The target is a phage tail assembly protein from Sutterellaceae.

Target sequence: MKPVEVILKTPVTYKGTTFEKLSFRVPILADVKALKMMGDEKTNAEAFDHVMQYAQRLCTTIEPAAFGQVTVEDSMAIAKAITPLFGVPPVGEND

Starting nanobody, numbered sequentially along the chain: DVQLQASGGGSVQAGGSLRLSCVASQNLSQFFAIGWYRQVPGSQRERVALIRIGSIEYAGSVEGRFTISRDNAKNSIYLQMNNLKPEDSAVYYCRAMNPFIYWGQGTQVTVSS

In silico complex, binder last:
Amino acid sequence: MKPVEVILKTPVTYKGTTFEKLSFRVPILADVKALKMMGDEKTNAEAFDHVMQYAQRLCTTIEPAAFGQVTVEDSMAIAKAITPLFGVPPVGEND
Amino acid sequence: DVQLQASGGGSVQAGGSLRLSCVASQNLSQFFAIGWYRQVPGSQRERVALIRIGSIEYAGSVEGRFTISRDNAKNSIYLQMNNLKPEDSAVYYCRAMNPFIYWGQGTQVTVSS
């Protein structure tokens, strides 16, 4: 998987710098150990919270403290954009 | 919006086999997880088998008898159910997550003794 970029509809200004685009790195095993694997959530609220914890950890452009300024609309775009980084692996038995 | 279409249910005698299929309206790589759940009337839906990155997990009651698999080209997952028991009787649902939870329509599996 390659890193992903998300263009914000509402740029974030943090400590005097304006960010119009966020970048997210590919997750590694340490990220999964810290936040646990997604996929077993029981509610959409739990699922969204979990994916946003990953977004904050994987983001390479702004600090977690700045995520409070990301709009709900942009946070939903982020959640959708980083989903492929966790894509379901192939199982080759029944092609 | 994600659509999931499950099929393959039916009636069999104990010891028999069935194969369930679920077709998604999107590439399976767009999901964090995809799998099978089942429900007996009056109970909550329970997880049967789950595919996610790095793992395939089964409920203890079906381990060794059921096998989940996928065909990425057909946007499909399958549940091969062998050595079926009456307690496997339930409505089976496929579920996918990206990050939102989506359910398919149920397919009835009935195992008579």

All structures and binding effects here come from computer modelling, and none has been measured.

## Candidate 1

Is predicted binding weaker or stronger with I101→F? Much weaker, so the starting design remains the parent, the best design so far. Its CDR3 residue I101 rests against target K42 and T43, and its backbone hydrogen-bonds to target N44. With phenylalanine, no reliable complex emerges. A rigid ring may be too bulky beside this target loop.

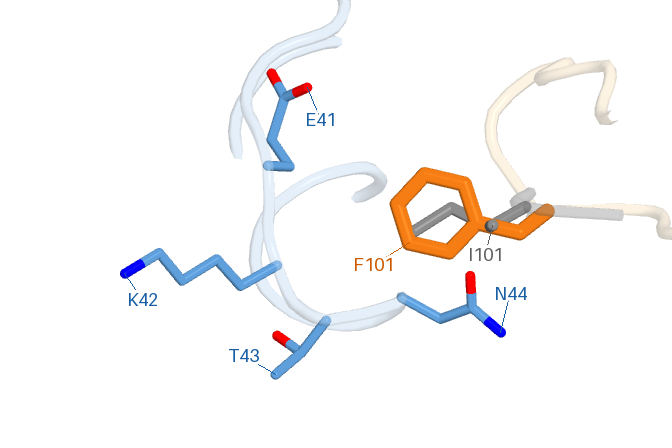
I101→F near target K42, T43 and N44, with the old side chain gray, the new one orange and target residues blue. Dashes in these pictures mark polar contacts in a single prediction; only those that persist from model to model count as bonds in the text.

## Candidate 2

Is S29→Y likely to hurt the interaction? No, it is predicted to help, and this candidate becomes the parent. In CDR1, serine only grazes target G87 and V88, whereas tyrosine lies against V88, plausibly covering more of that nonpolar side chain. The pose also shifts: binder F32 reaches target I82, and binder M97 trades target G39 and E41 for V51. The benefit may therefore extend beyond the ring itself.

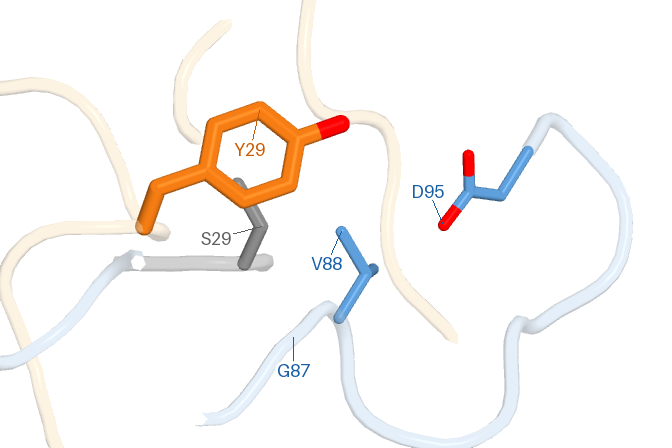
S29→Y beside target G87 and V88.

## Candidate 3

Is predicted binding gained or reduced with I53→V? Neither; it is about the same, and the parent stays. Both side chains at this CDR2 position touch target F86, although binder L50 loses its contact with target G39. Isoleucine's extra carbon appears to add little.

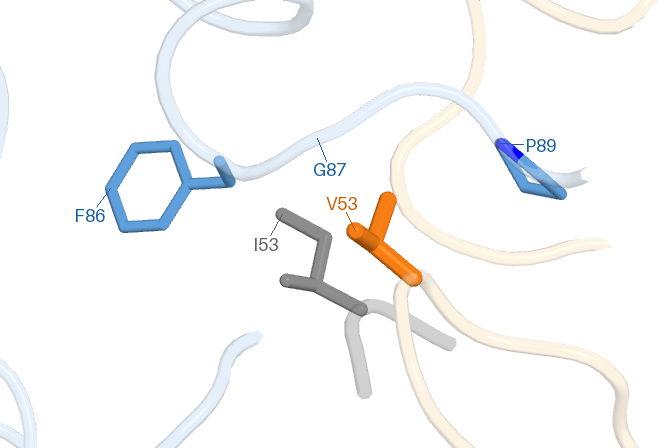
I53→V near target F86, G87 and P89.

## Candidate 4

Does the model make the binder weaker or stronger with F32→I and I53→S? Stronger, and both swaps carry forward. In CDR1, I32 keeps the ring's contacts with target M38, T83 and F86 but gives up V51 and I82. S53 only skims target F86 and its surroundings.

The pose shifts, returning binder M97 to target G39 and E41 and bringing binder P99 against target T83. Smaller side chains may let the loops settle better, but neither swap can take the credit alone.

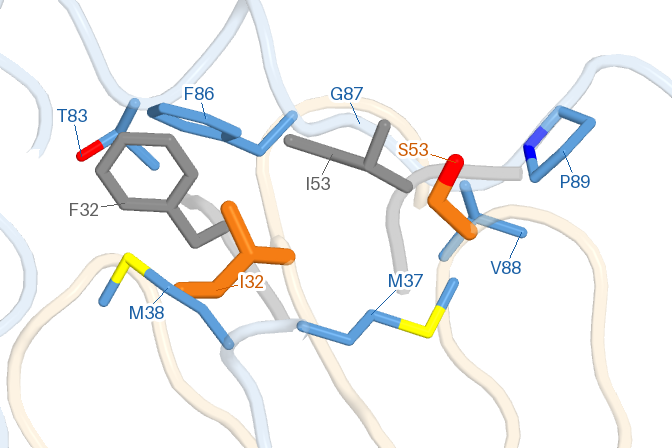
F32→I and I53→S among target M37, M38, T83 and F86.

## Candidate 5

Would you expect I101→Y to hurt the interaction? Yes, the prediction is far worse, and the parent is kept. Isoleucine touches target T43 and makes the backbone hydrogen bond to target N44, while tyrosine leaves the model without a trustworthy arrangement. Both aromatics have now fared alike, suggesting that this spot has little room for a ring.

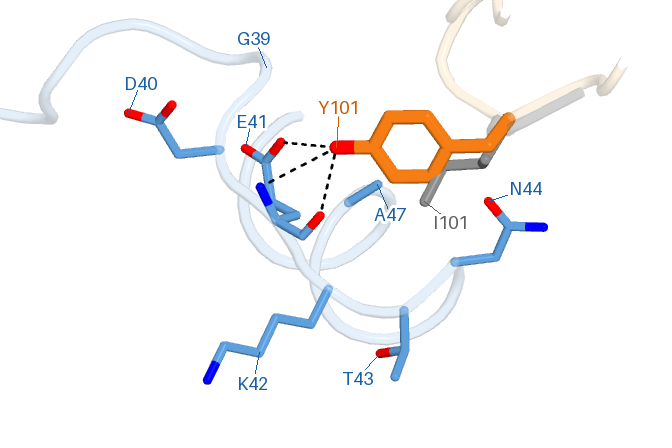
I101→Y near target K42, T43 and N44.

## Candidate 6

Is modelled binding gained or reduced with R52→K? Reduced, so arginine stays. This CDR2 residue leans on target M37 and hydrogen-bonds to the backbone of target M38. Lysine bonds to the backbone of target K36 and M38 but loses the M37 contact. Arginine's broad, flat tip may cover the methionine better, a loss that new binder contacts from Y37 and L50 apparently cannot offset.

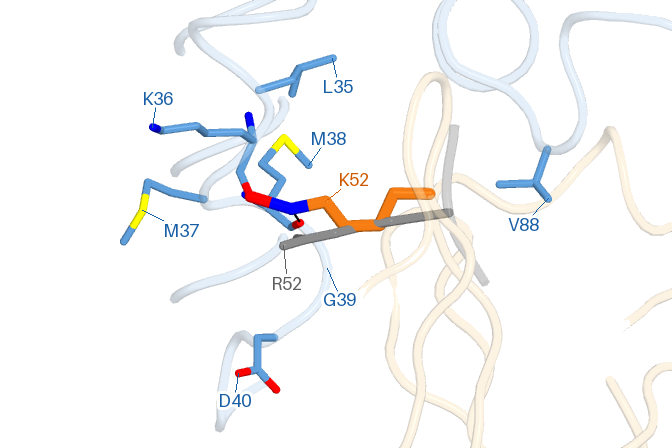
R52→K beside target K36, M37 and M38.

## Candidate 7

Weaker or stronger in the prediction: the binder with L28→Y and R95→P? Far weaker, and neither swap is kept. L28 in CDR1 has no lasting target contact, but R95 in CDR3 hydrogen-bonds to the backbone of target G39 and E41. The candidate cannot be placed with confidence. Proline cannot donate those bonds and is the likelier cause, although the pairing leaves that unproven.

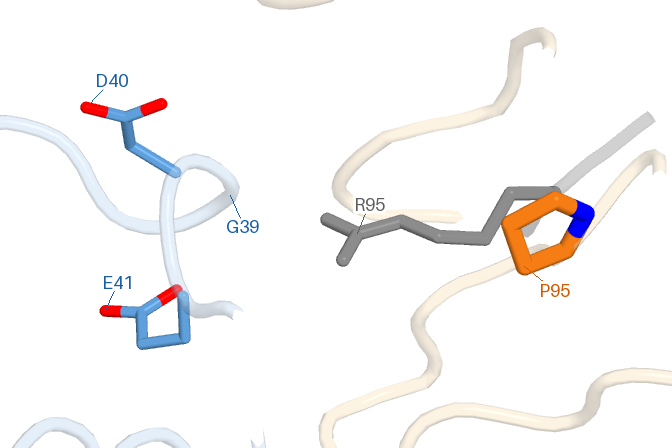
R95→P near target G39, D40 and E41.

## Candidate 8

Is P99→V expected to harm the interaction? No, it should help, and this becomes the parent. Both CDR3 residues touch target A79 and T83, but valine exchanges target V51 for K80. Its small nonpolar side chain may suit this helix face while freeing the loop from proline's constraint. Elsewhere, binder I32 reaches target G87, binder I101 reaches target E41, and binder R52 adds a hydrogen bond to the target's M37 backbone.

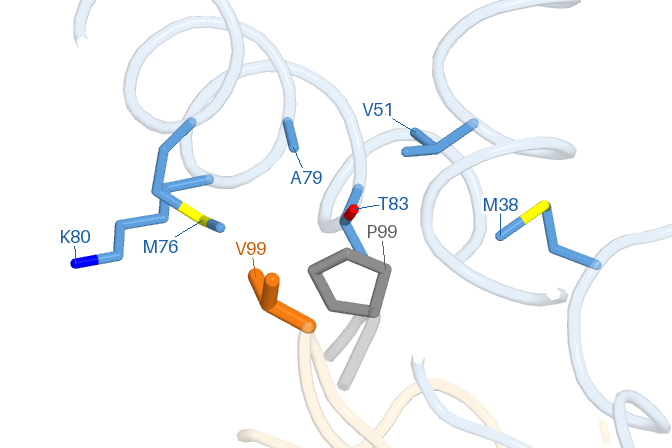
P99→V near target V51, A79, K80 and T83.

## Candidate 9

Is computed binding gained or reduced with M97→Q and I101→N? Greatly reduced, so the parent stands. In CDR3, Q97 still touches target G39 and now hydrogen-bonds to target E41. N101 keeps the bond to target N44, touches target K42, and replaces close packing at target E41 and T43 with hydrogen bonds to their backbone.

The new bonds alone would not suggest this result. Polar groups must shed water to bind, which may cost more than they return here, but the two swaps cannot be separated.

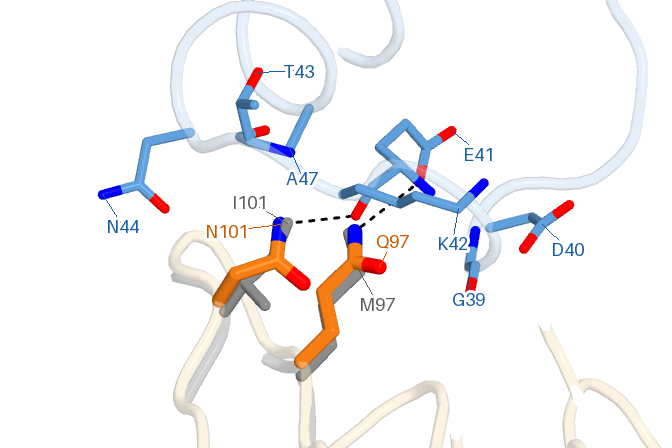
M97→Q and I101→N along target G39 to N44.

## Candidate 10

Should the binder be weaker or stronger with R95→L? Much weaker, the model says, and the parent is unchanged. Leucine cannot supply arginine's hydrogen bonds to the backbone of target G39 and E41, and no dependable binding mode is found. This swap comes alone, so it points more directly to a need for a hydrogen-bond donor, perhaps a positive one, beside this acidic loop.

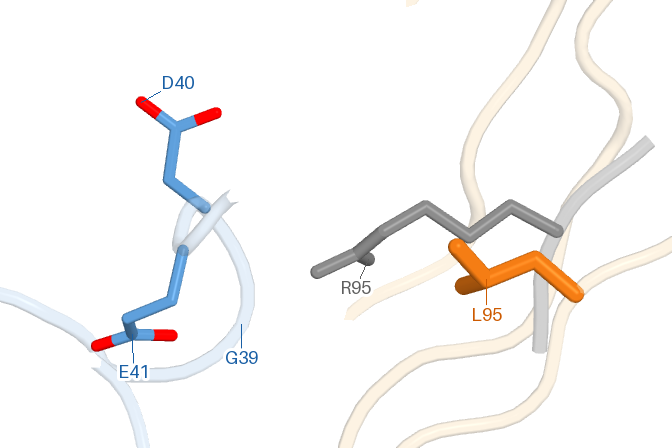
R95→L near target G39, D40 and E41.

## Candidate 11

Are Y29→W and I101→A likely to hurt the interaction? Yes, severely in the model, and both are dropped. By now Y29 only brushes target G92, and tryptophan makes similarly faint contact with target V88 and P90. A101 retains the backbone bond to target N44 but no longer reaches target E41 or T43. That lost packing is a plausible cause, though tryptophan may contribute.

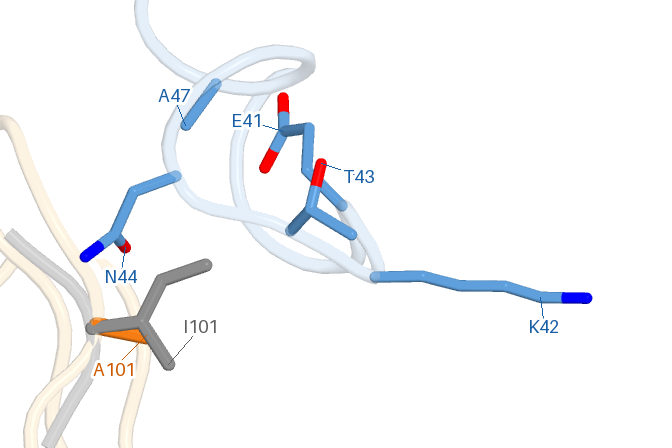
I101→A near target E41, T43 and N44.

## Candidate 12

Is predicted binding gained or reduced with S53→L and I101→D? Sharply reduced, and the parent remains. S53 sits against target M37 and I101 against target E41 and T43, but the altered binder finds no credible placement. Aspartate would put a negative charge near target E41, which may repel it. Leucine could also crowd its site, and this pair cannot show which matters more.

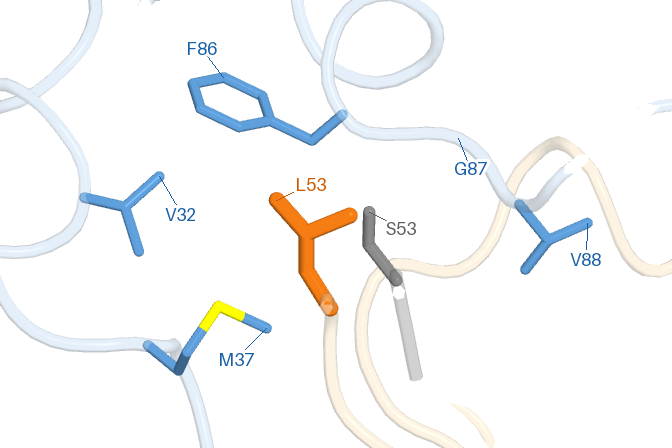
S53→L near target M37, F86 and V88.

## Candidate 13

Does the binder come out weaker or stronger with I32→N? Far weaker in the prediction, so isoleucine stays. Asparagine still meets target T83 and F86 but loses M38 and G87. Binder V99 also slips from target T83, and binder I101 from target E41. A polar amide probably fits this largely nonpolar patch poorly.

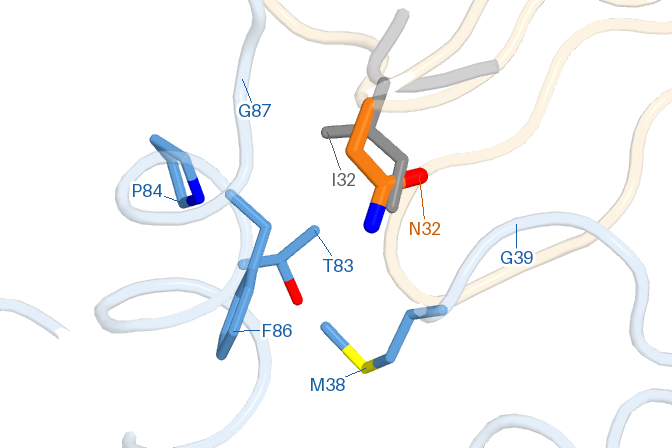
I32→N among target M38, T83, F86 and G87.

## Candidate 14

Would L50→I and F100→L be expected to hurt the interaction? Yes, they likely hurt it badly, and neither is adopted. In the parent, CDR2 residue L50 touches target D40 and CDR3 residue F100 touches target M76. With the swaps, the modelled complex becomes unreliable. Both retain nonpolar character, so shape or size may matter, but the contacts do not identify the cause.

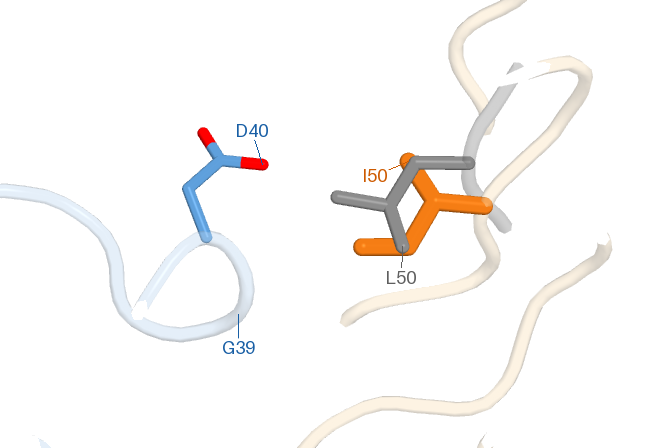
L50→I beside target G39 and D40.

## Candidate 15

Is modelled binding gained or reduced with R95→T? Greatly reduced, leaving the parent in place. As with leucine, the model cannot settle on a convincing complex. Threonine can donate a hydrogen bond, but it is uncharged and probably too short to reach the backbone of target G39 and E41 as arginine does. Polarity alone seems insufficient.

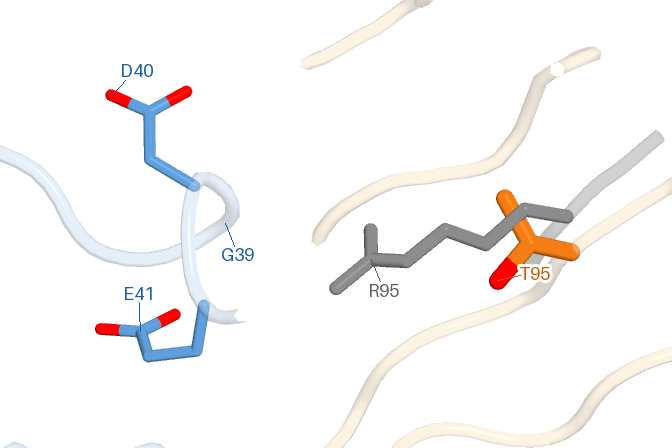
R95→T near target G39, D40 and E41.

## Candidate 16

Is the predicted interaction weaker or stronger with I32→L? Much weaker, and the swap is discarded. Leucine keeps target M38 and T83 but loses F86 and G87, while binder L50 and V99 lose contact with target D40 and T83, respectively. Leucine and isoleucine are the same size, so where the side chain branches appears to matter in this pose.

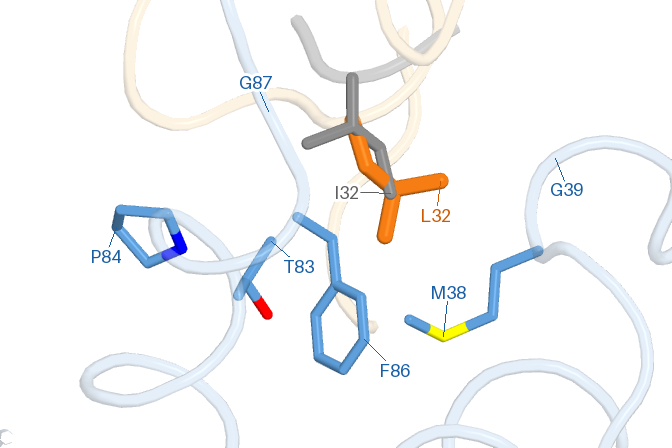
I32→L among target M38, T83, F86 and G87.

## Candidate 17

Are Q30→D and R95→K likely to harm the interaction? No, they are predicted to help, and both enter the parent. Position 30 in CDR1 has no persistent target contact before or after. K95 preserves the hydrogen bonds to the backbone of target G39 and E41, consistent with a need for a long, positive side chain. Binder Y37 and I101 gain contact with target K42, and I101 also reaches target A47. That closer fit may explain the gain, which cannot be assigned to either swap alone.

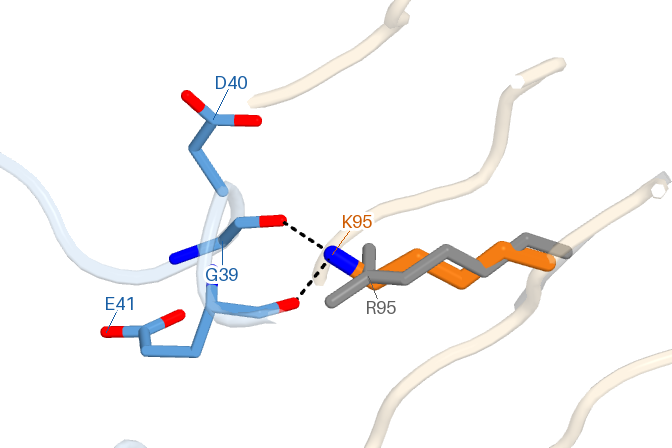
R95→K near target G39, D40 and E41.

## Candidate 18

Is computed binding gained or reduced with I32→L and A33→L? Heavily reduced, so the parent is retained. The pose shifts, and L32 gains target M38 and V51 while losing G87. Its CDR1 neighbour at position 33 moves from target G39 to M38.

Binder D30 forms a salt bridge with target K80, but binder Y37 and L50 both lose target D40. The added bulk may push the binder off that loop, although I32→L already fared poorly alone.

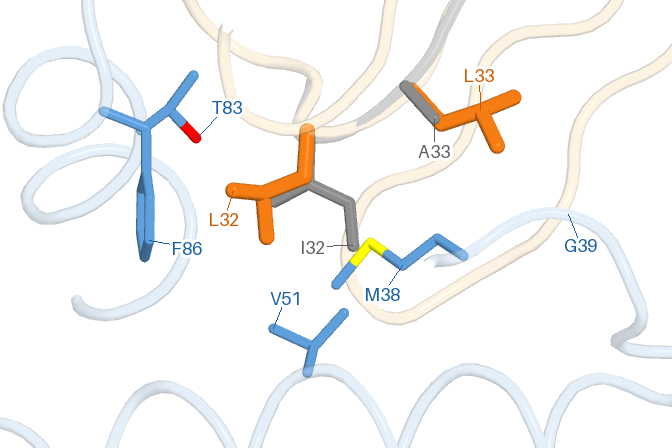
I32→L and A33→L near target M38, G39, T83 and F86, with the old binder laid onto the new pose.

## What does this target want from a binder?

The best design is candidate 17, which carries S29→Y, Q30→D, F32→I, I53→S, R95→K and P99→V. It has a confidently modelled interface and is predicted to bind far better than the starting nanobody.

Its sequence: DVQLQASGGGSVQAGGSLRLSCVASQNLYDFIAIGWYRQVPGSQRERVALIRSGSIEYAGSVEGRFTISRDNAKNSIYLQMNNLKPEDSAVYYCKAMNVFIYWGQGTQVTVSS

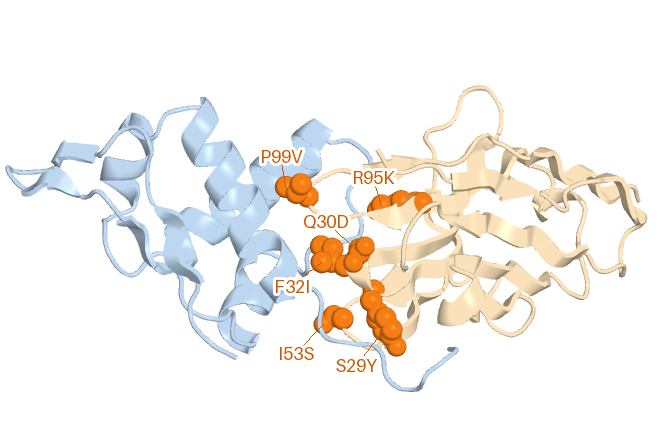
The whole final complex, with the target pale blue, the binder pale orange and side chains that differ from the start as orange spheres.

The predictions favor a close hold on the target stretch from M37 to N44. Binder position 95 suits lysine or arginine, bonding to the target backbone at G39 and E41. Position 52 prefers arginine against target M37, and position 101 does best with isoleucine along target E41 to N44. Framework residues Y37 and R47 add a hydrogen bond and a salt bridge to target D40, though neither was varied.

On the target's helical face from M76 to F86, the predictions favor well-fitted nonpolar side chains: isoleucine at binder position 32, valine at 99 and the original phenylalanine at 100. Position 53 can be small. Tyrosine helps at 29, although its direct contact later fades.

The model argues against aromatic rings at binder position 101, uncharged replacements at 95, lysine at 52, and asparagine or leucine at 32. Small, polar or acidic residues at 101 also look unfavorable, with less certainty because each came with another swap.